Client: The target is the N-acetyltransferase GCN5 from Paenibacillaceae: MNKGIIIQSPKLDLRTTEERDLTFVMEIENDPDNRPFIGQWTAEQHRAALTEEDVLHAIISDKQGEPAGYMIVTGLADANKSVCIKRITLKQKGRGYGTEAMRLIVQWILKHTEAHRIWLDVKVGNHRARRVYEAVGFVHEGILRDCFFNGEQFESLSVMSILRPEYKG
The starting nanobody, numbered sequentially along its chain, is: EVQLVESGGGLVQAGGSLGLSCSASGLIFGLYDFGWYRQAPGKQREFVARISFNGIIAYADTVKGRFTISRDNAKNTVYLQMNSLKPEDTAVYYCSSDFNAYANYWGQGTLVTVSS

Here is the predicted structure of the unmutated complex.
Amino acid sequence: MNKGIIIQSPKLDLRTTEERDLTFVMEIENDPDNRPFIGQWTAEQHRAALTEEDVLHAIISDKQGEPAGYMIVTGLADANKSVCIKRITLKQKGRGYGTEAMRLIVQWILKHTEAHRIWLDVKVGNHRARRVYEAVGFVHEGILRDCFFNGEQFESLSVMSILRPEYKG
Amino acid sequence: EVQLVESGGGLVQAGGSLGLSCSASGLIFGLYDFGWYRQAPGKQREFVARISFNGIIAYADTVKGRFTISRDNAKNTVYLQMNSLKPEDTAVYYCSSDFNAYANYWGQGTLVTVSS
């Protein structure tokens, strides 16, 4: 049995993150092309996530086994059956990997958990990511206005979700 | 300005108990996950416990059954109750916060010394 791979498509594998992957995770999280759109965890925060039952930390890899990005899912133990896609970050943009990885993780959550609701938030200015989530079937719920200070200005987040009965495969 | 301030550290004998508090200001407390990390001299900072905004709790294996994390959203405070303390628990304990991966903050730490 292939340990680590949780779901796959013709283009991508999603596999559980291991300690040795954290160098890659830290590199792409801090890449100038990604930093404006995501937050930064310390290595200790990422490492903690690798062993928590409530959390899936996964590598997005190509079919040659090369890492292409990572994802973090939280709320797997949420009593309200509401699972969050906390992070998706890709090494390279514009290859369709974002949409494909999002479809894979939604399928995995709905197949392997009792989740009724899958949700995420995204910076209101991250139009590329919002279009990907809409294409996957996420619906806009609202805006968390000026919900955090980034060190220079207040920022808002768009909240989006998809419900189990709405998912059409 | 976001501030996390730990208190309650001190010297305690092995087998004893100690309660830590982390007071948070400058943030919307109910939206944040909170955690405790610790760093012993000469070692890397390590995870101790986390409590999510919606109450989901995780512990490091080394403290499971001995430590209890909790939060009081009305008081903007996170707690770490430490029981059955061992000399290996000696460390500076740090409170951390995380807003859905977009913002995170750290306290200055409070020293816990467990004597044998």

Consultant: All the structures and binding effects I describe are computed predictions, not laboratory measurements.

Client: What happens to binding if we go with D98P?

Consultant: It is predicted to get much weaker. D98, in the binder's CDR3, hydrogen-bonds and packs with target W41 and forms a salt bridge with target K86. Proline removes the charge and constrains the backbone, either of which could explain why no reliable complex emerges.

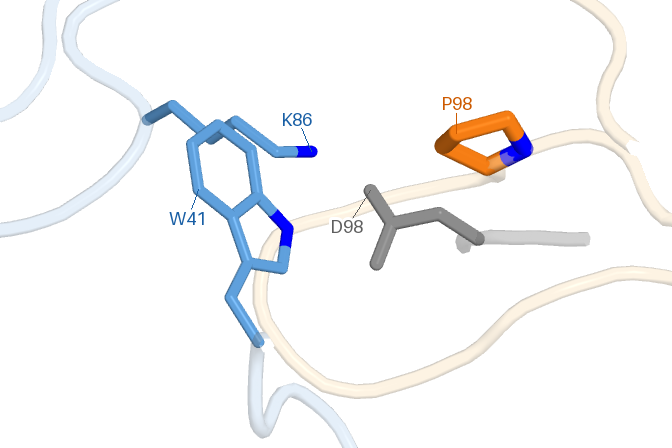
D98P beside target W41 and K86, with the old side chain gray, the new one orange and target residues blue. Dashes in these pictures mark polar contacts in a single prediction; the text counts only contacts that most of the models share.

Client: Will N100E let the binder engage the target more strongly?

Consultant: No, far less strongly, according to the prediction. N100 in CDR3 hydrogen-bonds to target D121, whereas the glutamate variant finds no dependable placement. Putting a negative charge next to that aspartate probably causes repulsion.

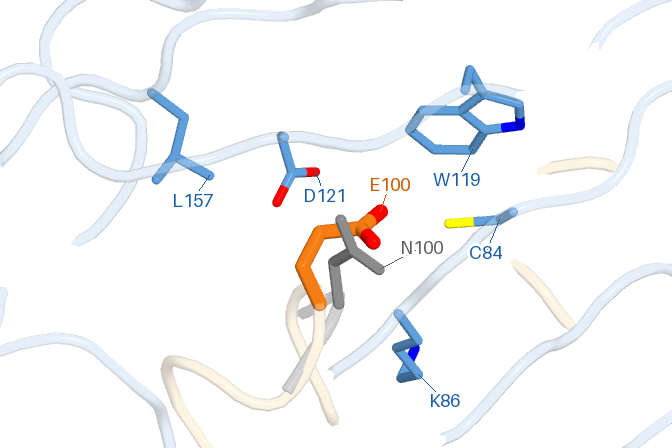
N100E with target K86, W119 and D121.

Client: Is R50K+Y102L an upgrade over the template, our best design so far?

Consultant: No, it's a predicted downgrade. In CDR2, K50 preserves the salt bridge to target E52. In CDR3, L102 still lies against target F148 and L157 and reaches I38, but loses tyrosine's hydrogen bonds to D121 and its contact with K123. I suspect the leucine, though this pair doesn't isolate it.

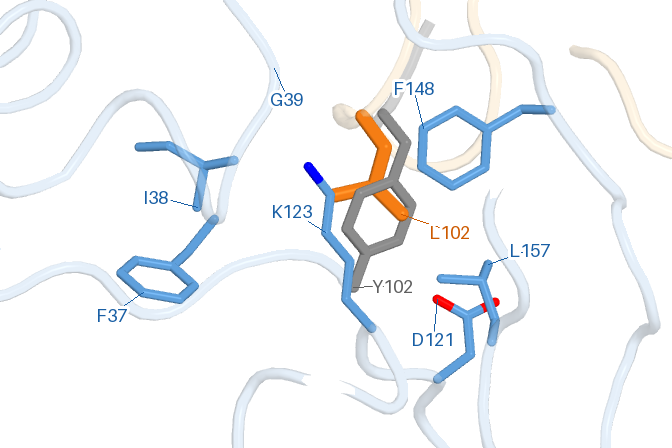
Y102L among target I38, D121, K123, F148 and L157.

Client: Assess whether Y102F is likely to gain or lose affinity.

Consultant: It is expected to lose affinity. Phenylalanine keeps the ring against target K123, F148 and L157, and also touches F37, D121 and V122. Without the hydroxyl, however, the hydrogen bonds to target D121 vanish, suggesting that extra packing cannot replace this polar link.

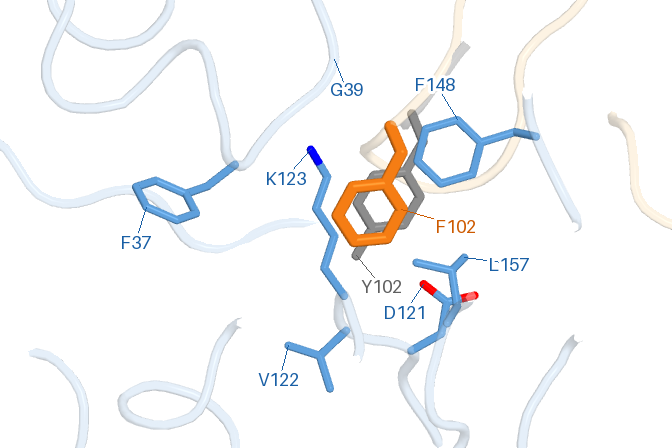
Y102F with target F37, D121, V122, K123, F148 and L157.

Client: I need a short answer: what is the expected effect of A101S?

Consultant: Essentially none is expected. A101 in CDR3 touches target K86 and makes backbone hydrogen bonds with G39 and R87. Serine rests against target G39 and W41 and bonds to R87 and the Q40 backbone. The exchange looks even, and the template keeps alanine.

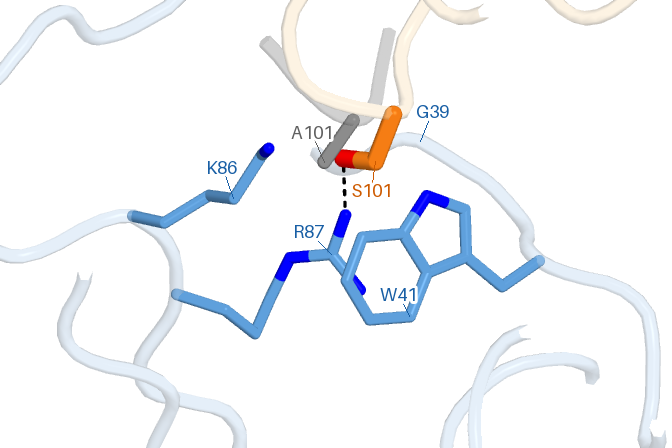
A101S near target G39, W41, K86 and R87.

Client: What happens to binding with N54S+Y102H?

Consultant: It is roughly unchanged in the prediction, so neither substitution is kept. S54 in CDR2 loses asparagine's hydrogen bond to target D78 and only grazes it. H102 retains a hydrogen bond to target D121 and packing against F148 and L157. That fits a preference for a polar ring, although the two effects could offset each other.

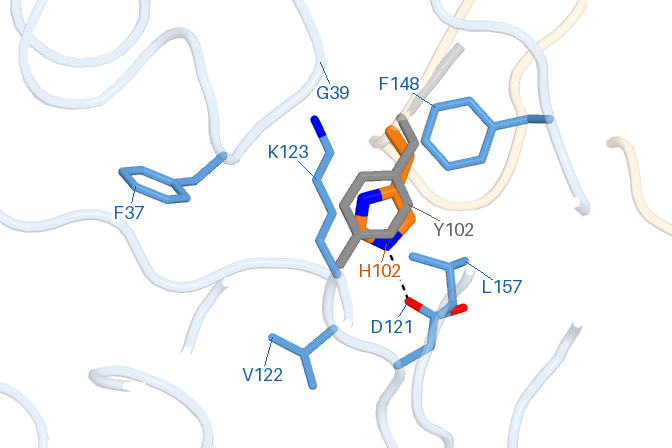
Y102H beside target D121, F148 and L157.

Client: Will D98Q+N104L make the binder engage more strongly?

Consultant: No, the modelled binding is far weaker. Glutamine lacks the charge that pairs D98 with target K86, and leucine lacks the amide with which N104, also in CDR3, bonds to the target's Q40 backbone. No trustworthy complex results, and either loss could be responsible.

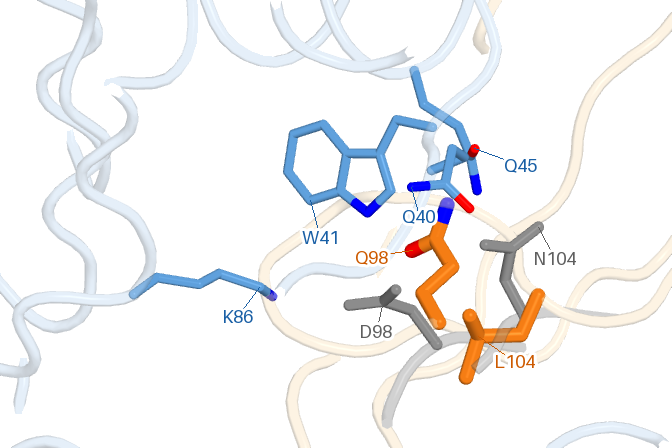
D98Q+N104L laid onto the earlier design's pose, with target Q40, W41, Q45 and K86.

Client: Is I56L an upgrade over the template?

Consultant: No, it's computed to be a downgrade. I56 in CDR2 sits against target D54 and D78, while leucine touches A77 and D78. Losing the D54 contact may matter, but so small a shift doesn't clearly explain the result.

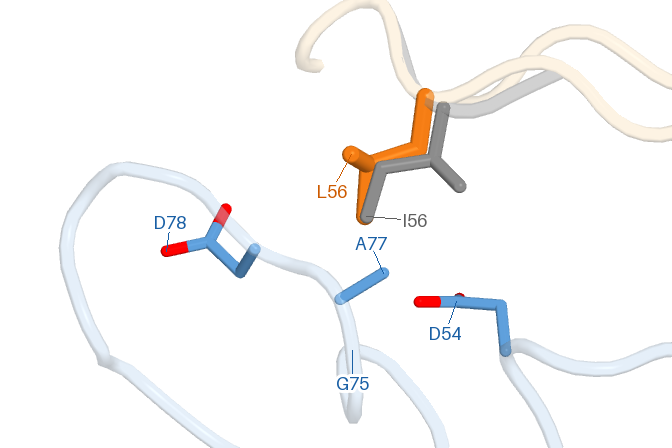
I56L with target D54, G75, A77 and D78.

Client: Is I56R+A58S likely to gain or lose affinity?

Consultant: It is predicted to gain, and becomes the template. R56 forms salt bridges with target D54 and D78, which isoleucine merely touches, and also contacts G75. Nearby, S58 adds a hydrogen bond to alanine's contact with target E52, and binder framework residue F47 now meets E52 too. A positive charge and a hydroxyl plausibly suit this acidic patch, but neither can take the credit alone.

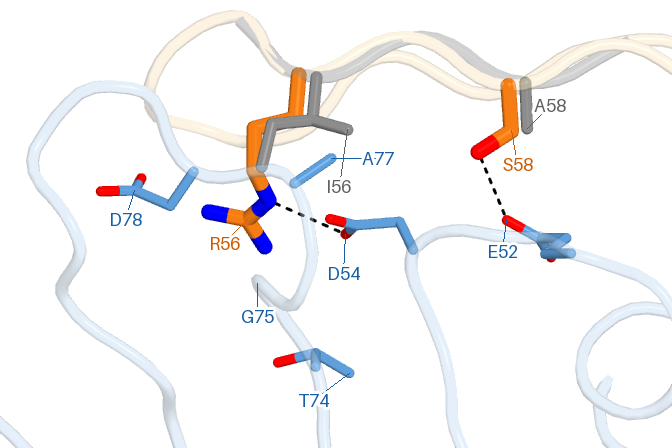
I56R+A58S with target E52, D54, G75 and D78.

Client: Briefly, what effect should I expect from S58G+D98E?

Consultant: It is expected to diminish binding greatly. G58 loses serine's hold on target E52. E98 keeps aspartate's interactions with target W41 and K86, but neighboring loop contacts shift, and binder A101 loses its backbone bond to target Q40. The longer acid may displace CDR3, or glycine may loosen CDR2; the pair leaves that open.

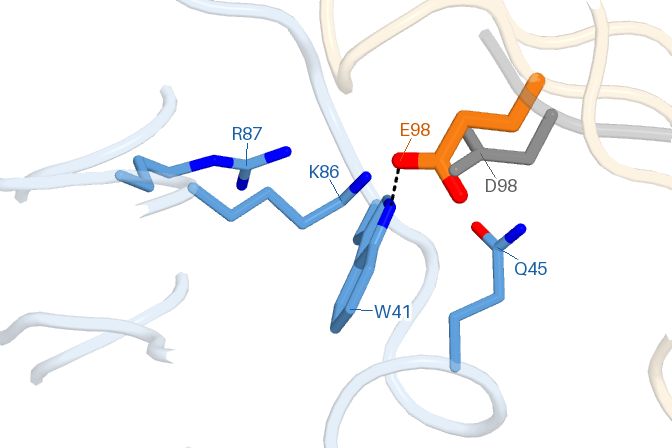
D98E beside target W41, Q45, K86 and R87.

Client: What happens if we go with N104L alone?

Consultant: Predicted binding gets much weaker. Leucine cannot reproduce asparagine's hydrogen bond to the target's Q40 backbone, and the binder has no convincing placement. This substitution is thus damaging even without D98Q, probably because the site needs a polar partner.

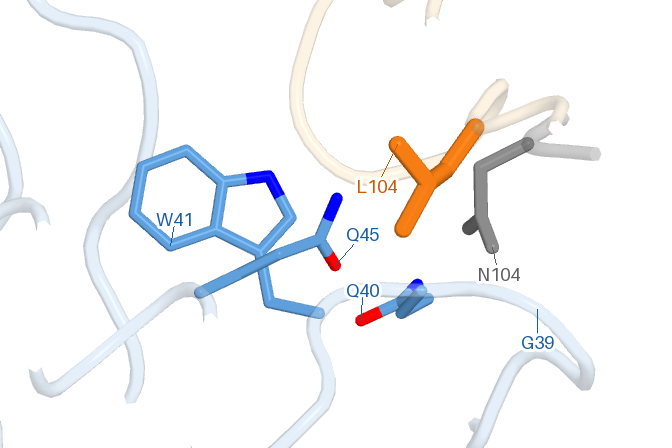
N104L near target G39, Q40, W41 and Q45.

Client: Will A101N+Y102V give stronger engagement?

Consultant: No, far weaker engagement is predicted. In the current template, A101 lies against target G39 and W41 and bonds to the Q40 backbone, while Y102 packs against target I38, K123, F148 and L157. The variant yields no reliable complex. Crowding by asparagine and loss of the ring are both possible causes.

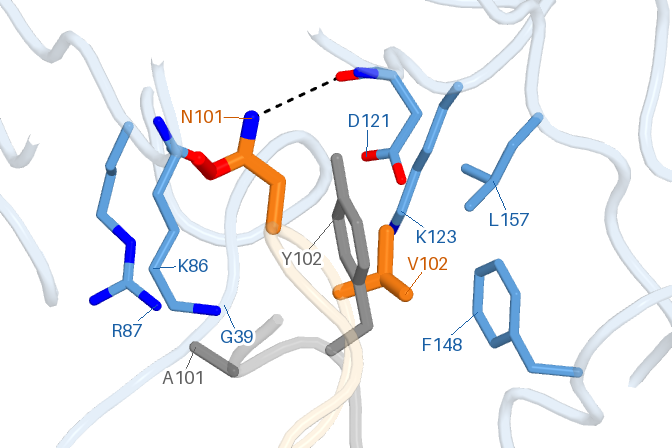
A101N+Y102V with target G39, R87, K123, F148 and L157.

Client: Is N100R an upgrade over the template?

Consultant: Yes, it's a predicted upgrade, and joins I56R+A58S in the template. Arginine turns the hydrogen bond with target D121 into a salt bridge and lies against W119. Some contacts disappear, including the salt bridge from binder D33 to target K86. Still, given how poorly glutamate fares here, charge complementarity is a reasonable explanation.

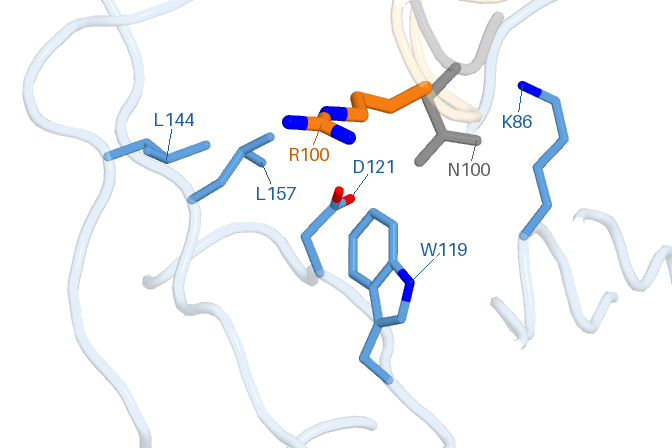
N100R with target K86, W119 and D121.

Client: Assess whether S96D is likely to gain or lose affinity.

Consultant: Likely neither; computed affinity holds. S96 in CDR3 only brushes target Q45, and aspartate makes a hydrogen bond to it. The cost of stripping water from the acid may cancel that gain. The template keeps serine.

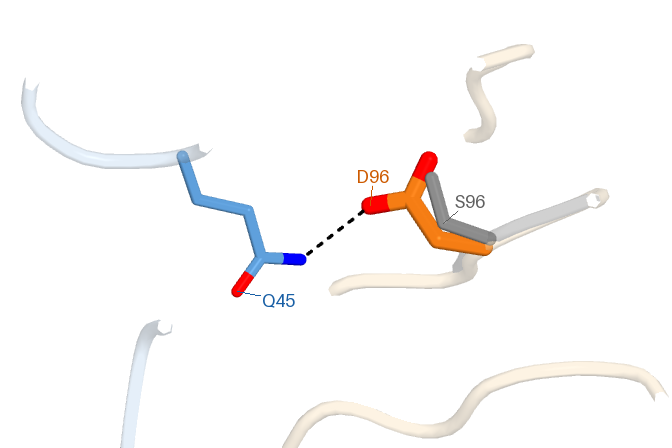
S96D beside target Q45.

Client: For my report, what is the expected effect of F99L?

Consultant: It is expected to enhance binding, and is carried forward. F99 in CDR3 contacts target C147, F148 and L157, whereas leucine touches only F148. Elsewhere, binder D33 regains its salt bridge to target K86, binder R45 forms one with target E44, and binder R100 reaches target C84. The smaller side chain may let the surrounding interface settle better.

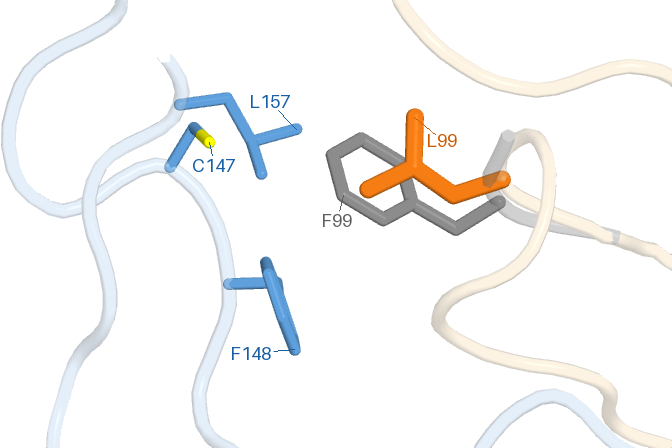
F99L with target C147, F148 and L157.

Client: What happens to binding with A101S on this template?

Consultant: Nothing much, by the prediction. Alanine touches target R87; serine adds contact with I38 and a backbone bond with G39. Binder Y102 gains a bond to the target's V122 backbone, while binder R45 loses its salt bridge to target E44. Again the trade appears even, and alanine stays.

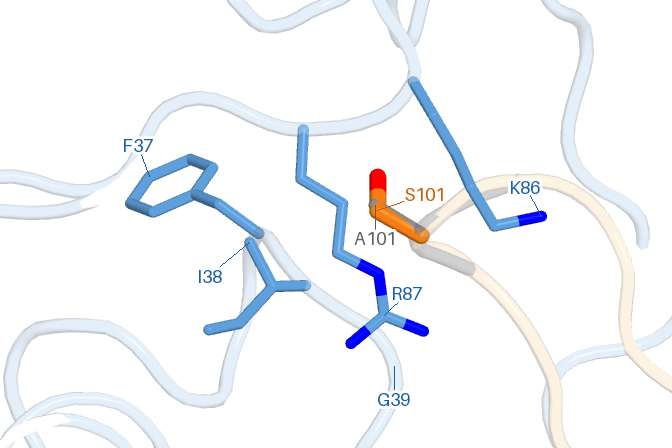
A101S near target I38, G39 and R87.

Client: Which design comes out best overall?

Consultant: The one carrying I56R+A58S+F99L+N100R, which has a confidently modelled interface and is predicted to bind far better than the start: EVQLVESGGGLVQAGGSLGLSCSASGLIFGLYDFGWYRQAPGKQREFVARISFNGRISYADTVKGRFTISRDNAKNTVYLQMNSLKPEDTAVYYCSSDLRAYANYWGQGTLVTVSS

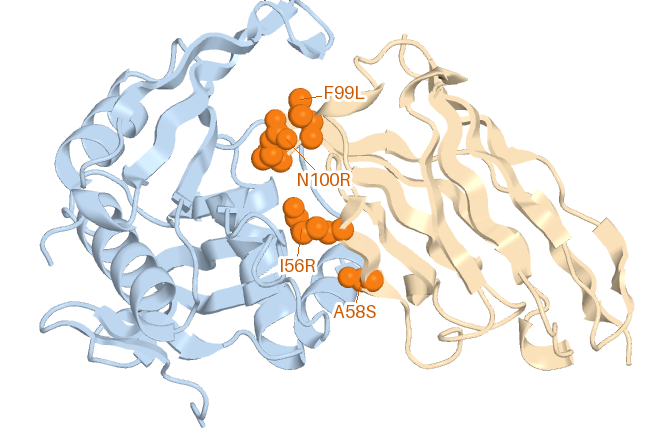
The final complex, with the target pale blue, the binder pale orange and side chains that differ from the start as orange spheres.

Client: So what does this target want from a binder?

Consultant: The predictions favor positive charge facing its acids: binder R100 at target D121, and binder R56 at target D54 and D78, the latter supported only together with S58 bonding to target E52. Binder R50 also pairs with E52.

In CDR3, they favor keeping D98 against target W41 and K86, and N104 at the target's Q40 backbone. Position 102 seems to need a ring that can hydrogen-bond to target D121 while packing against F148 and L157. Leucine does better than phenylalanine at 99, and small alanine or serine serves at 101.

They argue against proline at 98, glutamate at 100, phenylalanine at 102, and leucine at 56 or 104. Glutamine or glutamate at 98 and leucine or valine at 102 also look risky, though they appear only in paired substitutions.